# Side-chain changes in a minibinder for a thiamine phosphate synthase/TenI domain-containing protein

Our target was a thiamine phosphate synthase/TenI domain-containing protein from an Alphaproteobacteria bacterium.

Target sequence: MKQGLYLICGAETPDPITSFAKEKAGRPDALLCDPAGMTDAELRKFAAAVQAENVAFIVKNDVETALRIGADGVQIDYRPDIKKIRSKIGDIALGVLCATRDEAMRAGEAGADYIGFDGENAKELTEWWAELFNLPCVDFNPSDSSDSADFRVKPLGG

Starting binder sequence: DYREILRRFERAEELAERGPSVEDLREVLRGFRELRDDPGFPKEDRLIVFILILPLIKEIRRAER

This is the structural model for those sequences.
């Protein structure tokens, strides 16, 4: 199975636009941006650079920032009110980072577009999910990422 | 099954020929999500559908401006 490429831009990434320019030849499908420490102007500029390459710009956690800067989606940690978040964000993509099988199933039912797993159990959860469910999944553990995930994860600048 | 994916893609092309409204784009987006959620949909195709959804979301955002 061919995997997509999901780039990760953490808050500590120096010069994200330049770092992204080095990675676009790999034909990434999406980029997850932690917006901490960036102004809206910086985020809009970075998002525009990413989106110009037909890469989805996904904001980590900060729903209001995602909407304000015109992101293509938002990824949140699992929470009970996902349906409210789904309604609030309208059409943009929703990813949910889950720690358990129950959380993943609930997130899918609540309208997530993809499920993410991290931590020590991520590979096992990803393999379980990929075998049983249609919703795409991402294994965010770069050291032991599962081949069963729909996306290969790569830190920007790494 | 690629046949349903192709039907959804053909619908998007038809709308593009006449300059799709935001509502037309949302119809296509809903269709792809429904296809992905169908229990009969082949699991090996789910990434392809999601990748098609992402540019469509981008197009909807642009059209709303």
């Amino acid at each position: 199975m061919k995997q997509g490429l999901y780039l990760i831009c953490g808050a500590e990434t120096p010069d994200p636009i330049t770092s992204f320019a080095k990675e676009k030849a790999g034909r990434p499908d999406a980029l997850l941006c932690d917006p901490a420490g960036m102004t809206d102007a910086e985020l809009r500029k970075f998002a525009a650079a990413v989106q110009a390459e037909n890469v989805a710009f996904i904001v980590k956690n900060d729903v209001e920032t995602a909407l304000r800067i015109g992101a293509d989606g938002v990824q949140i940690d699992y929470r009970p009110d996902i349906k409210k978040i789904r309604s609030k964000i309208g059409d943009i993509a929703l990813g949910v980072l889950c720690a358990t099988r129950d959380e993943a199933m609930r997130a899918g039912e609540a309208g997530a577009d993809y499920i993410g797993f991290d931590g020590e159990n991520a590979k096992e959860l990803t393999e379980w999910w990929a075998e049983l469910f249609n919703l795409p999944c991402v294994d965010f553990n770069p050291s032991d990422s599962s081949d069963s995930a729909d996306f290969r994860v790569k830190p920007l600048g790494g | 099954d690629y046949r349903e994916i192709l039907r959804r893609f053909e619908r998007a092309e038809e709308l593009a020929e006449r300059g799709p409204s935001v509502e037309d784009l949302r119809e296509v987006l809903r269709g792809f999500r429904e296809l992905r959620d169908d229990p009969g949909f082949p699991k090996e195709d789910r990434l392809i559908v999601f990748i098609l959804i992402l540019p469509l979301i981008k197009e909807i955002r642009r059209a709303e401006r």

Every structure and every effect on binding here was predicted by computer rather than measured.

## R33T, R46M and L47I

Our first mutant combined R33T, in binder helix 2, with R46M and L47I, in helix 3. On this prediction, the changes would make binding weaker. The comparison was with the template, meaning the best design so far, which here was the starting binder. Neither could be placed reliably on the target, so we had no contacts to explain the loss. The starting binder remained the template.

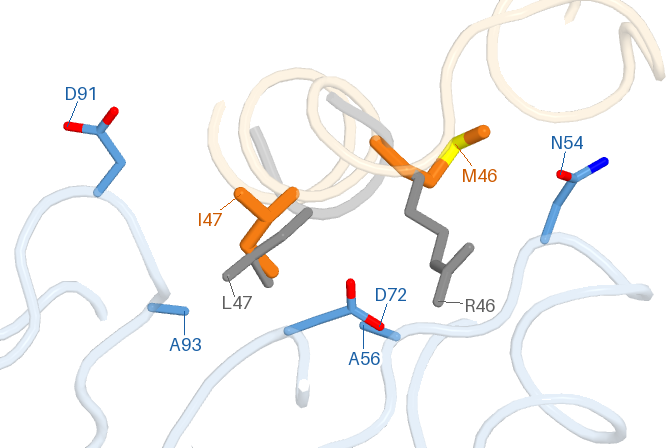
R46M and L47I near target N54, A56, D72, D91 and A93, with the old binder overlaid on the new pose, old side chains in gray, new ones in orange and target residues in blue. Dashes in these pictures mark polar contacts in a single prediction; a bond that most other predictions lack is treated as absent in the text.

## F50Y and R61V

Next came F50Y and R61V, both in helix 3. They rendered the binder less potent at binding the target, by prediction. One added a hydroxyl to an aromatic ring, and the other replaced a long, positive side chain with a short, branched one. The binding mode stayed uncertain, and we kept the template.

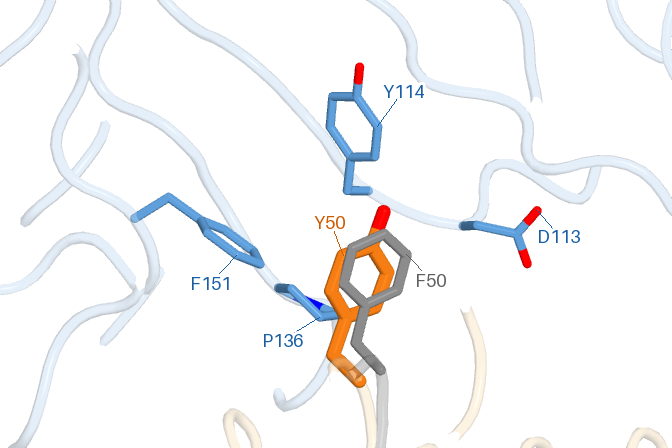
F50Y with target D113, Y114, P136 and F151.

## R26N, D37S and R61D

Introducing R26N and D37S into helix 2, with R61D in helix 3, lowered the binder's predicted affinity. Together they made the binder more negative, which might suit an acidic target surface poorly. Without a dependable pose that was only a guess, and none of the changes was kept.

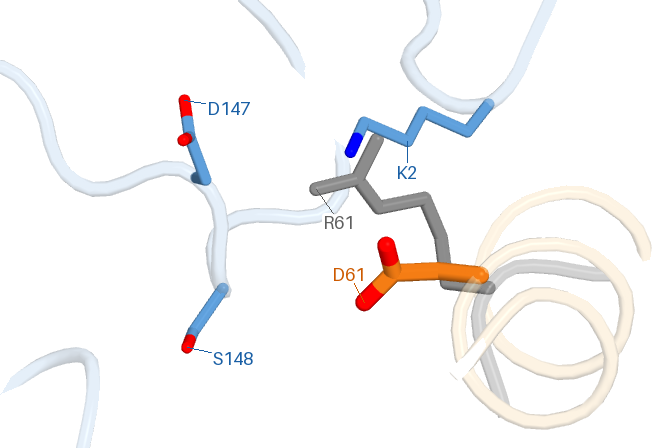
R61D near target K2, D147 and S148, with the old binder overlaid on the new pose.

## R36K, L47F and F50Y

This mutant paired R36K in helix 2 with L47F and F50Y in helix 3. As modelled, they would make binding weaker. The charge at position 36 was preserved, while both helix 3 side chains grew. Again no trustworthy arrangement emerged, so we could not assign the loss to any one change, and the template stayed.

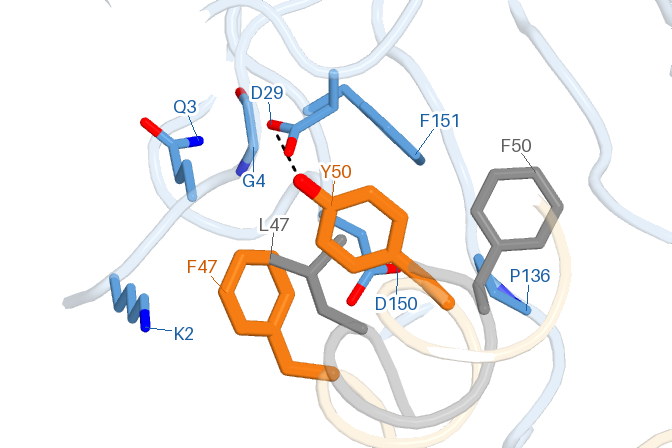
F50Y and L47F with target K2, Q3, G4, D29, P136, D150 and F151.

## R46M

R46M on its own rendered the binder less potent in the prediction. Methionine retained much of arginine's length but gave up its charge and hydrogen-bond donors. That suggested the polar tip mattered here, although the complex was too uncertain to identify a partner for it. We retained R46.

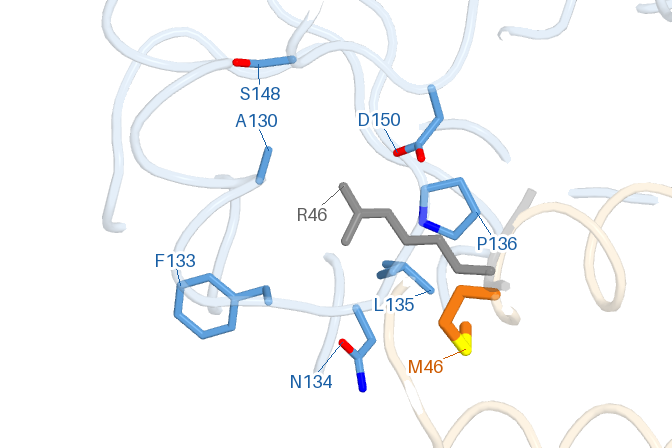
R46M with target A130, F133, N134, L135, P136, S148 and D150.

## D37V and F50L

Introducing D37V and F50L lowered the computed affinity. Helix 2 lost a negative charge and helix 3 lost an aromatic ring. The binder still had no well-defined position on the target, leaving the cause open, and both changes were dropped.

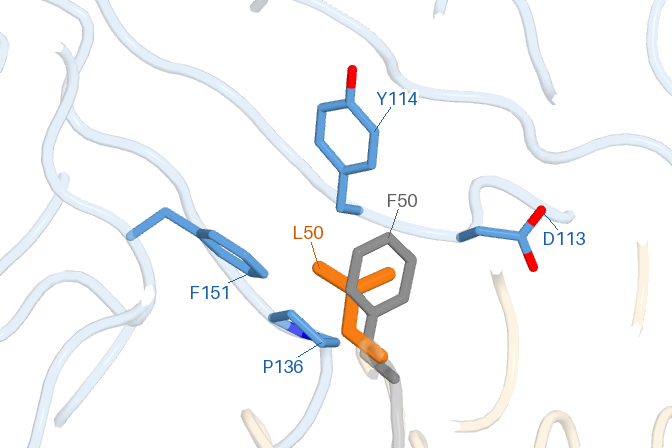
F50L with target D113, Y114, P136 and F151.

## R36Q, R46Q and I60L

Then we had R36Q in helix 2, with R46Q and I60L in helix 3. On this prediction, binding would be weaker. The glutamines could still form hydrogen bonds, but they carried no positive charge. With the docking unresolved, we could not tell whether that was responsible. The template was unchanged.

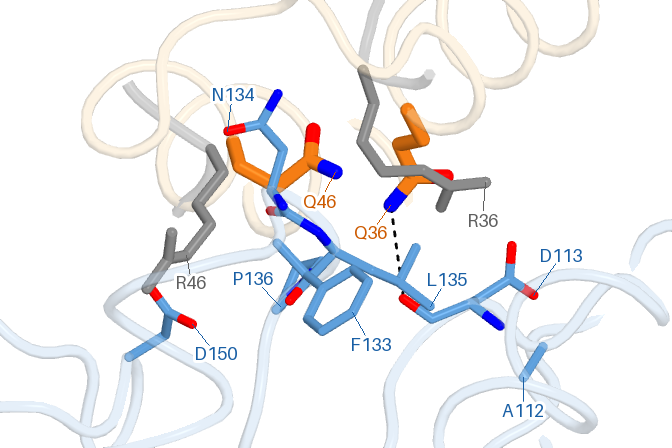
R46Q and R36Q with target A112, D113, F133, N134, L135, P136 and D150.

## F50Y

F50Y alone rendered the binder less potent at binding, as computed. The only difference was a hydroxyl, which can be costly to bury without a hydrogen-bond partner. There was no reliable pose in which to check that idea, but the comparison favored phenylalanine, and F50 stayed.

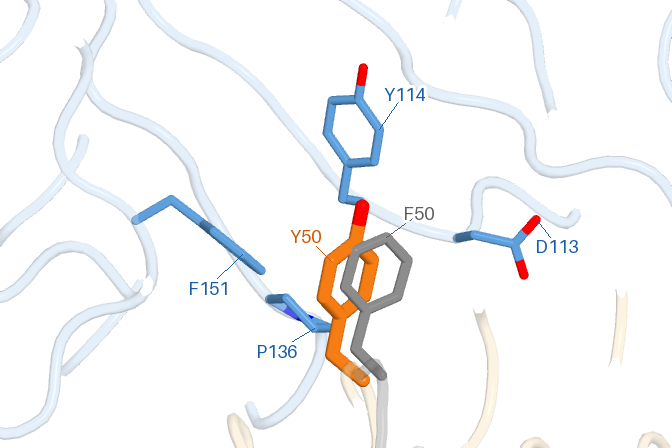
F50Y with target D113, Y114, P136 and F151.

## R36K

Introducing R36K by itself raised the predicted affinity by a large margin. For the first time, the binder settled into a confident pose. Its K36, in helix 2, made a backbone hydrogen bond to target N134 and rested against target L135, both in a loop.

Why should so conservative a change matter? Lysine keeps the charge but ends in a small amino group, and it may have fitted beside this loop where arginine's broad tip did not. Notice that R36K had also been in the mutant with L47F and F50Y, where the accompanying changes apparently outweighed it. The R36K binder became the template.

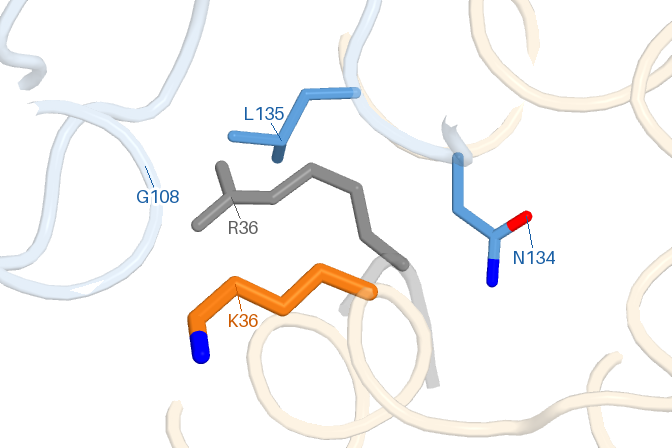
R36K with target G108, N134 and L135, with the old binder overlaid on the new pose.

## A16L, K36R and L52Y

The next mutant carried A16L in helix 1, K36R in helix 2 and L52Y in helix 3. On this prediction, they would make binding far weaker. The well-defined pose disappeared, and with it any evidence of K36's contacts with target N134 and L135. Binder A16 and L52 had made no consistent contact with the target. The return to arginine was therefore the natural suspect, although the other changes could have disturbed the binder's fold. We kept the template.

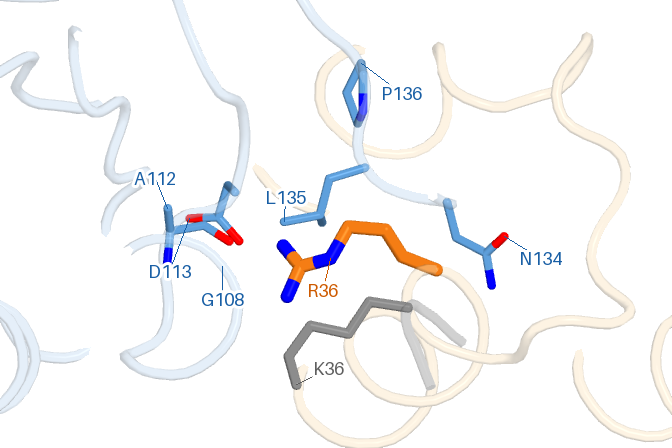
K36R with target G108, A112, D113, N134, L135 and P136, with the mutant overlaid on the earlier design's pose.

## A16L and I51L

A16L in helix 1, now with I51L in helix 3, rendered the binder more potent in the prediction. Position 16 remained away from the target, and L51 lay against target D29 just as I51 had. The new contact was nearby, between binder L47 and target D150. Leucine generally suits a helix better than isoleucine or is shaped differently enough to shift its neighbors, so helix 3 may have seated better. We could not separate the two changes, and both entered the template.

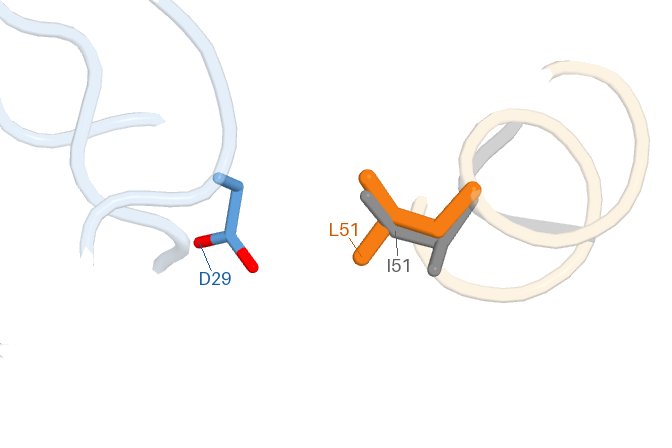
I51L with target D29.

## F50L and I60V

Introducing F50L and I60V into helix 3 lowered the predicted affinity. Binder F50 had nestled among target A93, D113, Y114, P136 and F151. Leucine still reached Y114, P136 and F151, but lost A93 and D113. V60 kept the contact that I60 had made with target D91, while elsewhere binder L35 lost its backbone hydrogen bond to target N134.

Taken with F50Y, this suggested that the largely hydrophobic patch preferred a plain aromatic ring, though I60V may have contributed. Neither change was carried forward.

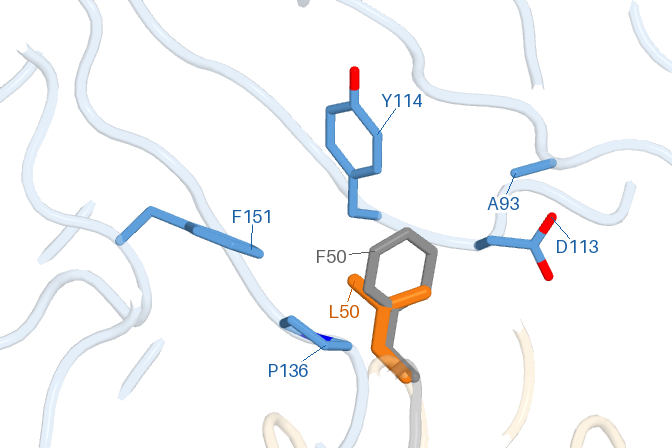
F50L with target A93, D113, Y114, P136 and F151.

## I5A and K58G

Here I5A in helix 1 came with K58G in helix 3. As modelled, they would make binding stronger. Position 5 had no lasting target contact in either form. K58 had only grazed target Q51 and N54, and G58 only grazed target D72.

The more interesting differences were elsewhere. Binder K36 gained a hydrogen bond to the backbone of target G108, R61 met target G70, and I57 traded target D91 for D72. Binder F50 lost touch with target A93. Trimming these side chains may have let the binder shift slightly, and both changes joined the template.

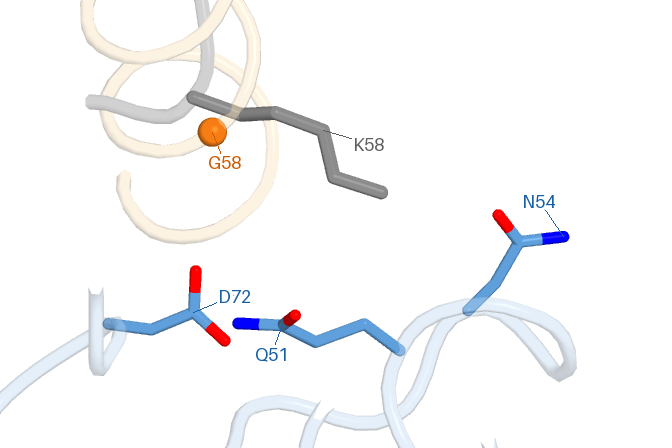
K58G with target Q51, N54 and D72.

## L29I and K43I

L29I in helix 2 and K43I in helix 3 rendered the binder more potent, by prediction. Position 29 lost its contact with target D91. K43 had lain along target E131, L132 and F133, whereas I43 touched just L132. Meanwhile, binder F50 regained target A93, and I57 regained target D91.

Both changed positions thus touched less of the target, so their contacts did not readily explain the gain. Perhaps a compact hydrophobic side chain suited L132 better than a flexible, charged one. This mutant became the template.

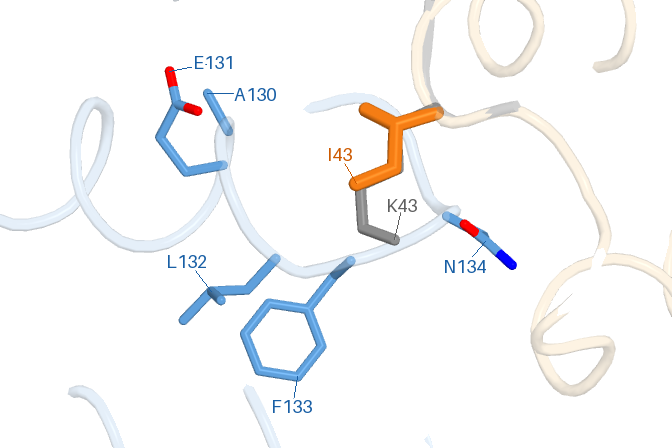
K43I with target A130, E131, L132, F133 and N134.

## L25Y, I29L and D45L

Introducing L25Y and I29L into helix 2, with D45L in helix 3, raised the computed affinity. Restoring L29 restored its contact with target D91, although binder F50 again slipped away from target A93. Positions 25 and 45 stayed clear of the target before and after, so any effect of theirs was presumably indirect, through the binder's fold or overall charge. The recovered contact was a plausible contributor, but it was not isolated. All three changes went into the template.

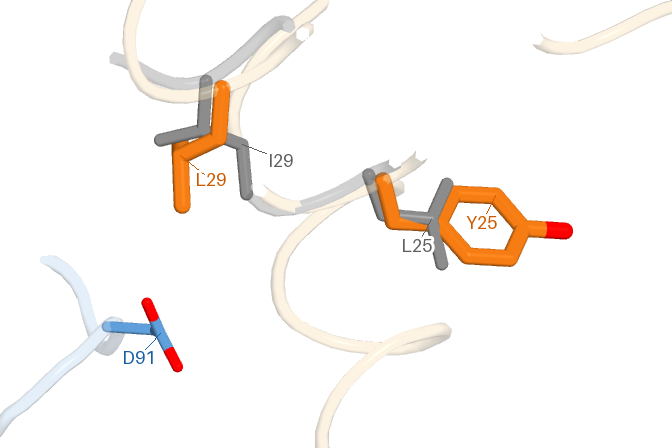
I29L and L25Y, shown with target D91.

## L35V

On this prediction, L35V in helix 2 would make binding far weaker. Valine kept the backbone hydrogen bond to target N134 and even added a packing contact with it. However, the neighboring binder residue, K36, lost its own backbone hydrogen bond to N134. Valine branches close to the main chain and is less comfortable in a helix, so it may have distorted this end of helix 2. We retained L35.

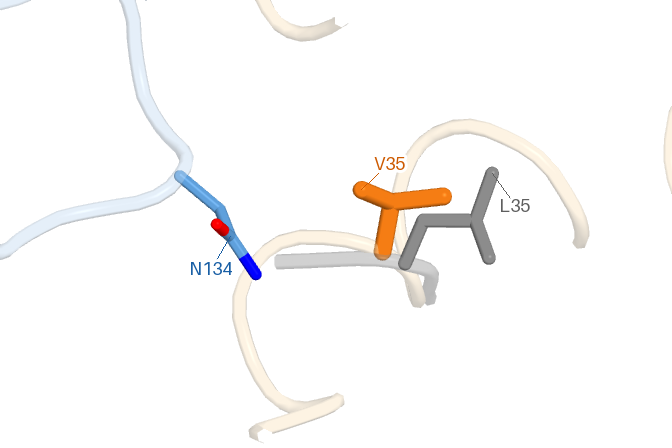
L35V with target N134.

## L29I and K36L

L29I and K36L, both in helix 2, rendered the binder much less potent in the prediction. I29 again lost target D91. L36 merely brushed target N134 and L135, without lysine's hydrogen bonds to G108 and N134. The disruption spread: binder L35 lost its backbone bond to N134, and R46 lost contact with target L135 and P136.

Since L29I had earlier been part of an improved mutant, K36L was the likelier cause. Leucine is shorter than lysine and has no amino group to offer the G108 backbone. The template stood.

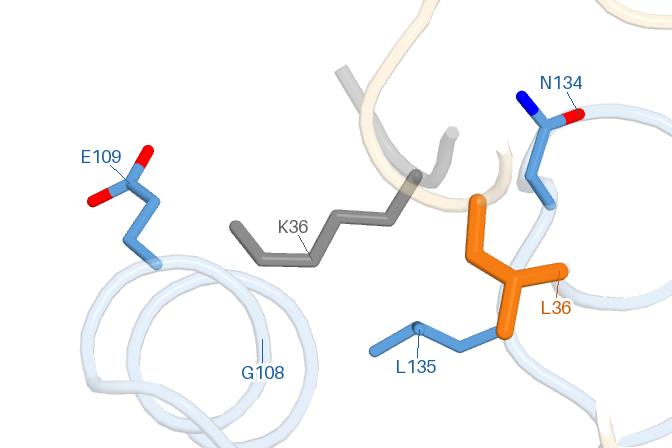
K36L with target G108, E109, N134 and L135.

## The best design and what the target favored

The best design overall was the template produced by L25Y, I29L and D45L. It differed from the start by I5A, A16L, L25Y, R36K, K43I, D45L, I51L and K58G, and was predicted to bind far better, with a confidently modelled interface.

Final binder sequence: DYREALRRFERAEELLERGPSVEDYREVLRGFRELKDDPGFPIELRLIVFLLILPLIGEIRRAER

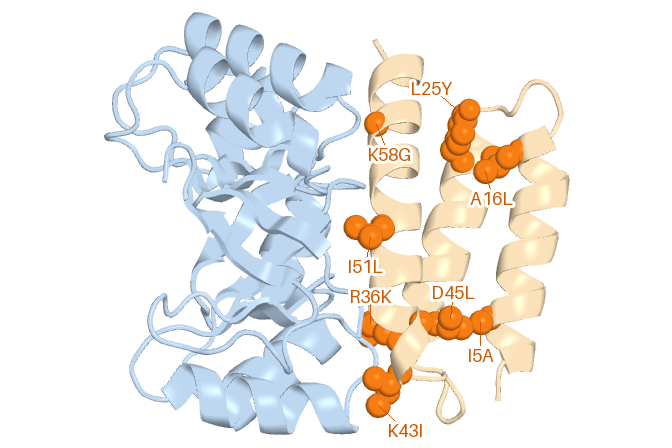
The final complex, with the target in pale blue, the binder in pale orange and side chains that differ from the start as orange spheres.

So what did this target want? Above all, the predictions favored a close fit to its loop around N134. Binder L35, K36 and D38 all made backbone hydrogen bonds to N134, with F41 alongside. Position 36 did best as lysine, slender and able to donate a hydrogen bond to target G108. Binder R46 held the same region, bonding to the backbone of target A130 and F133 and forming a salt bridge with target D150.

Along helix 3, the predictions favored hydrophobic side chains. Binder F50 sat against target D113, Y114, P136 and F151, with L47 and L51 also meeting F151. Binder I43 covered target L132 and F133, L54 met target A56, and I57 reached target I92 and A93.

Around these, arginines answered the target's aspartates: binder R26 paired with D91, R33 with D113 and R61 with D72. Binder L29 and I60 also leaned on target D91. Some like charges remained close, with binder R33 near target R86 and binder E64 near target D91, though neither pairing was tested on its own.

The predictions argued most directly against arginine at binder position 36, valine at 35, methionine at 46 and tyrosine at 50. Leucine at 36 or 50 and the loss of R61 also looked unfavorable, though these were seen only alongside other changes.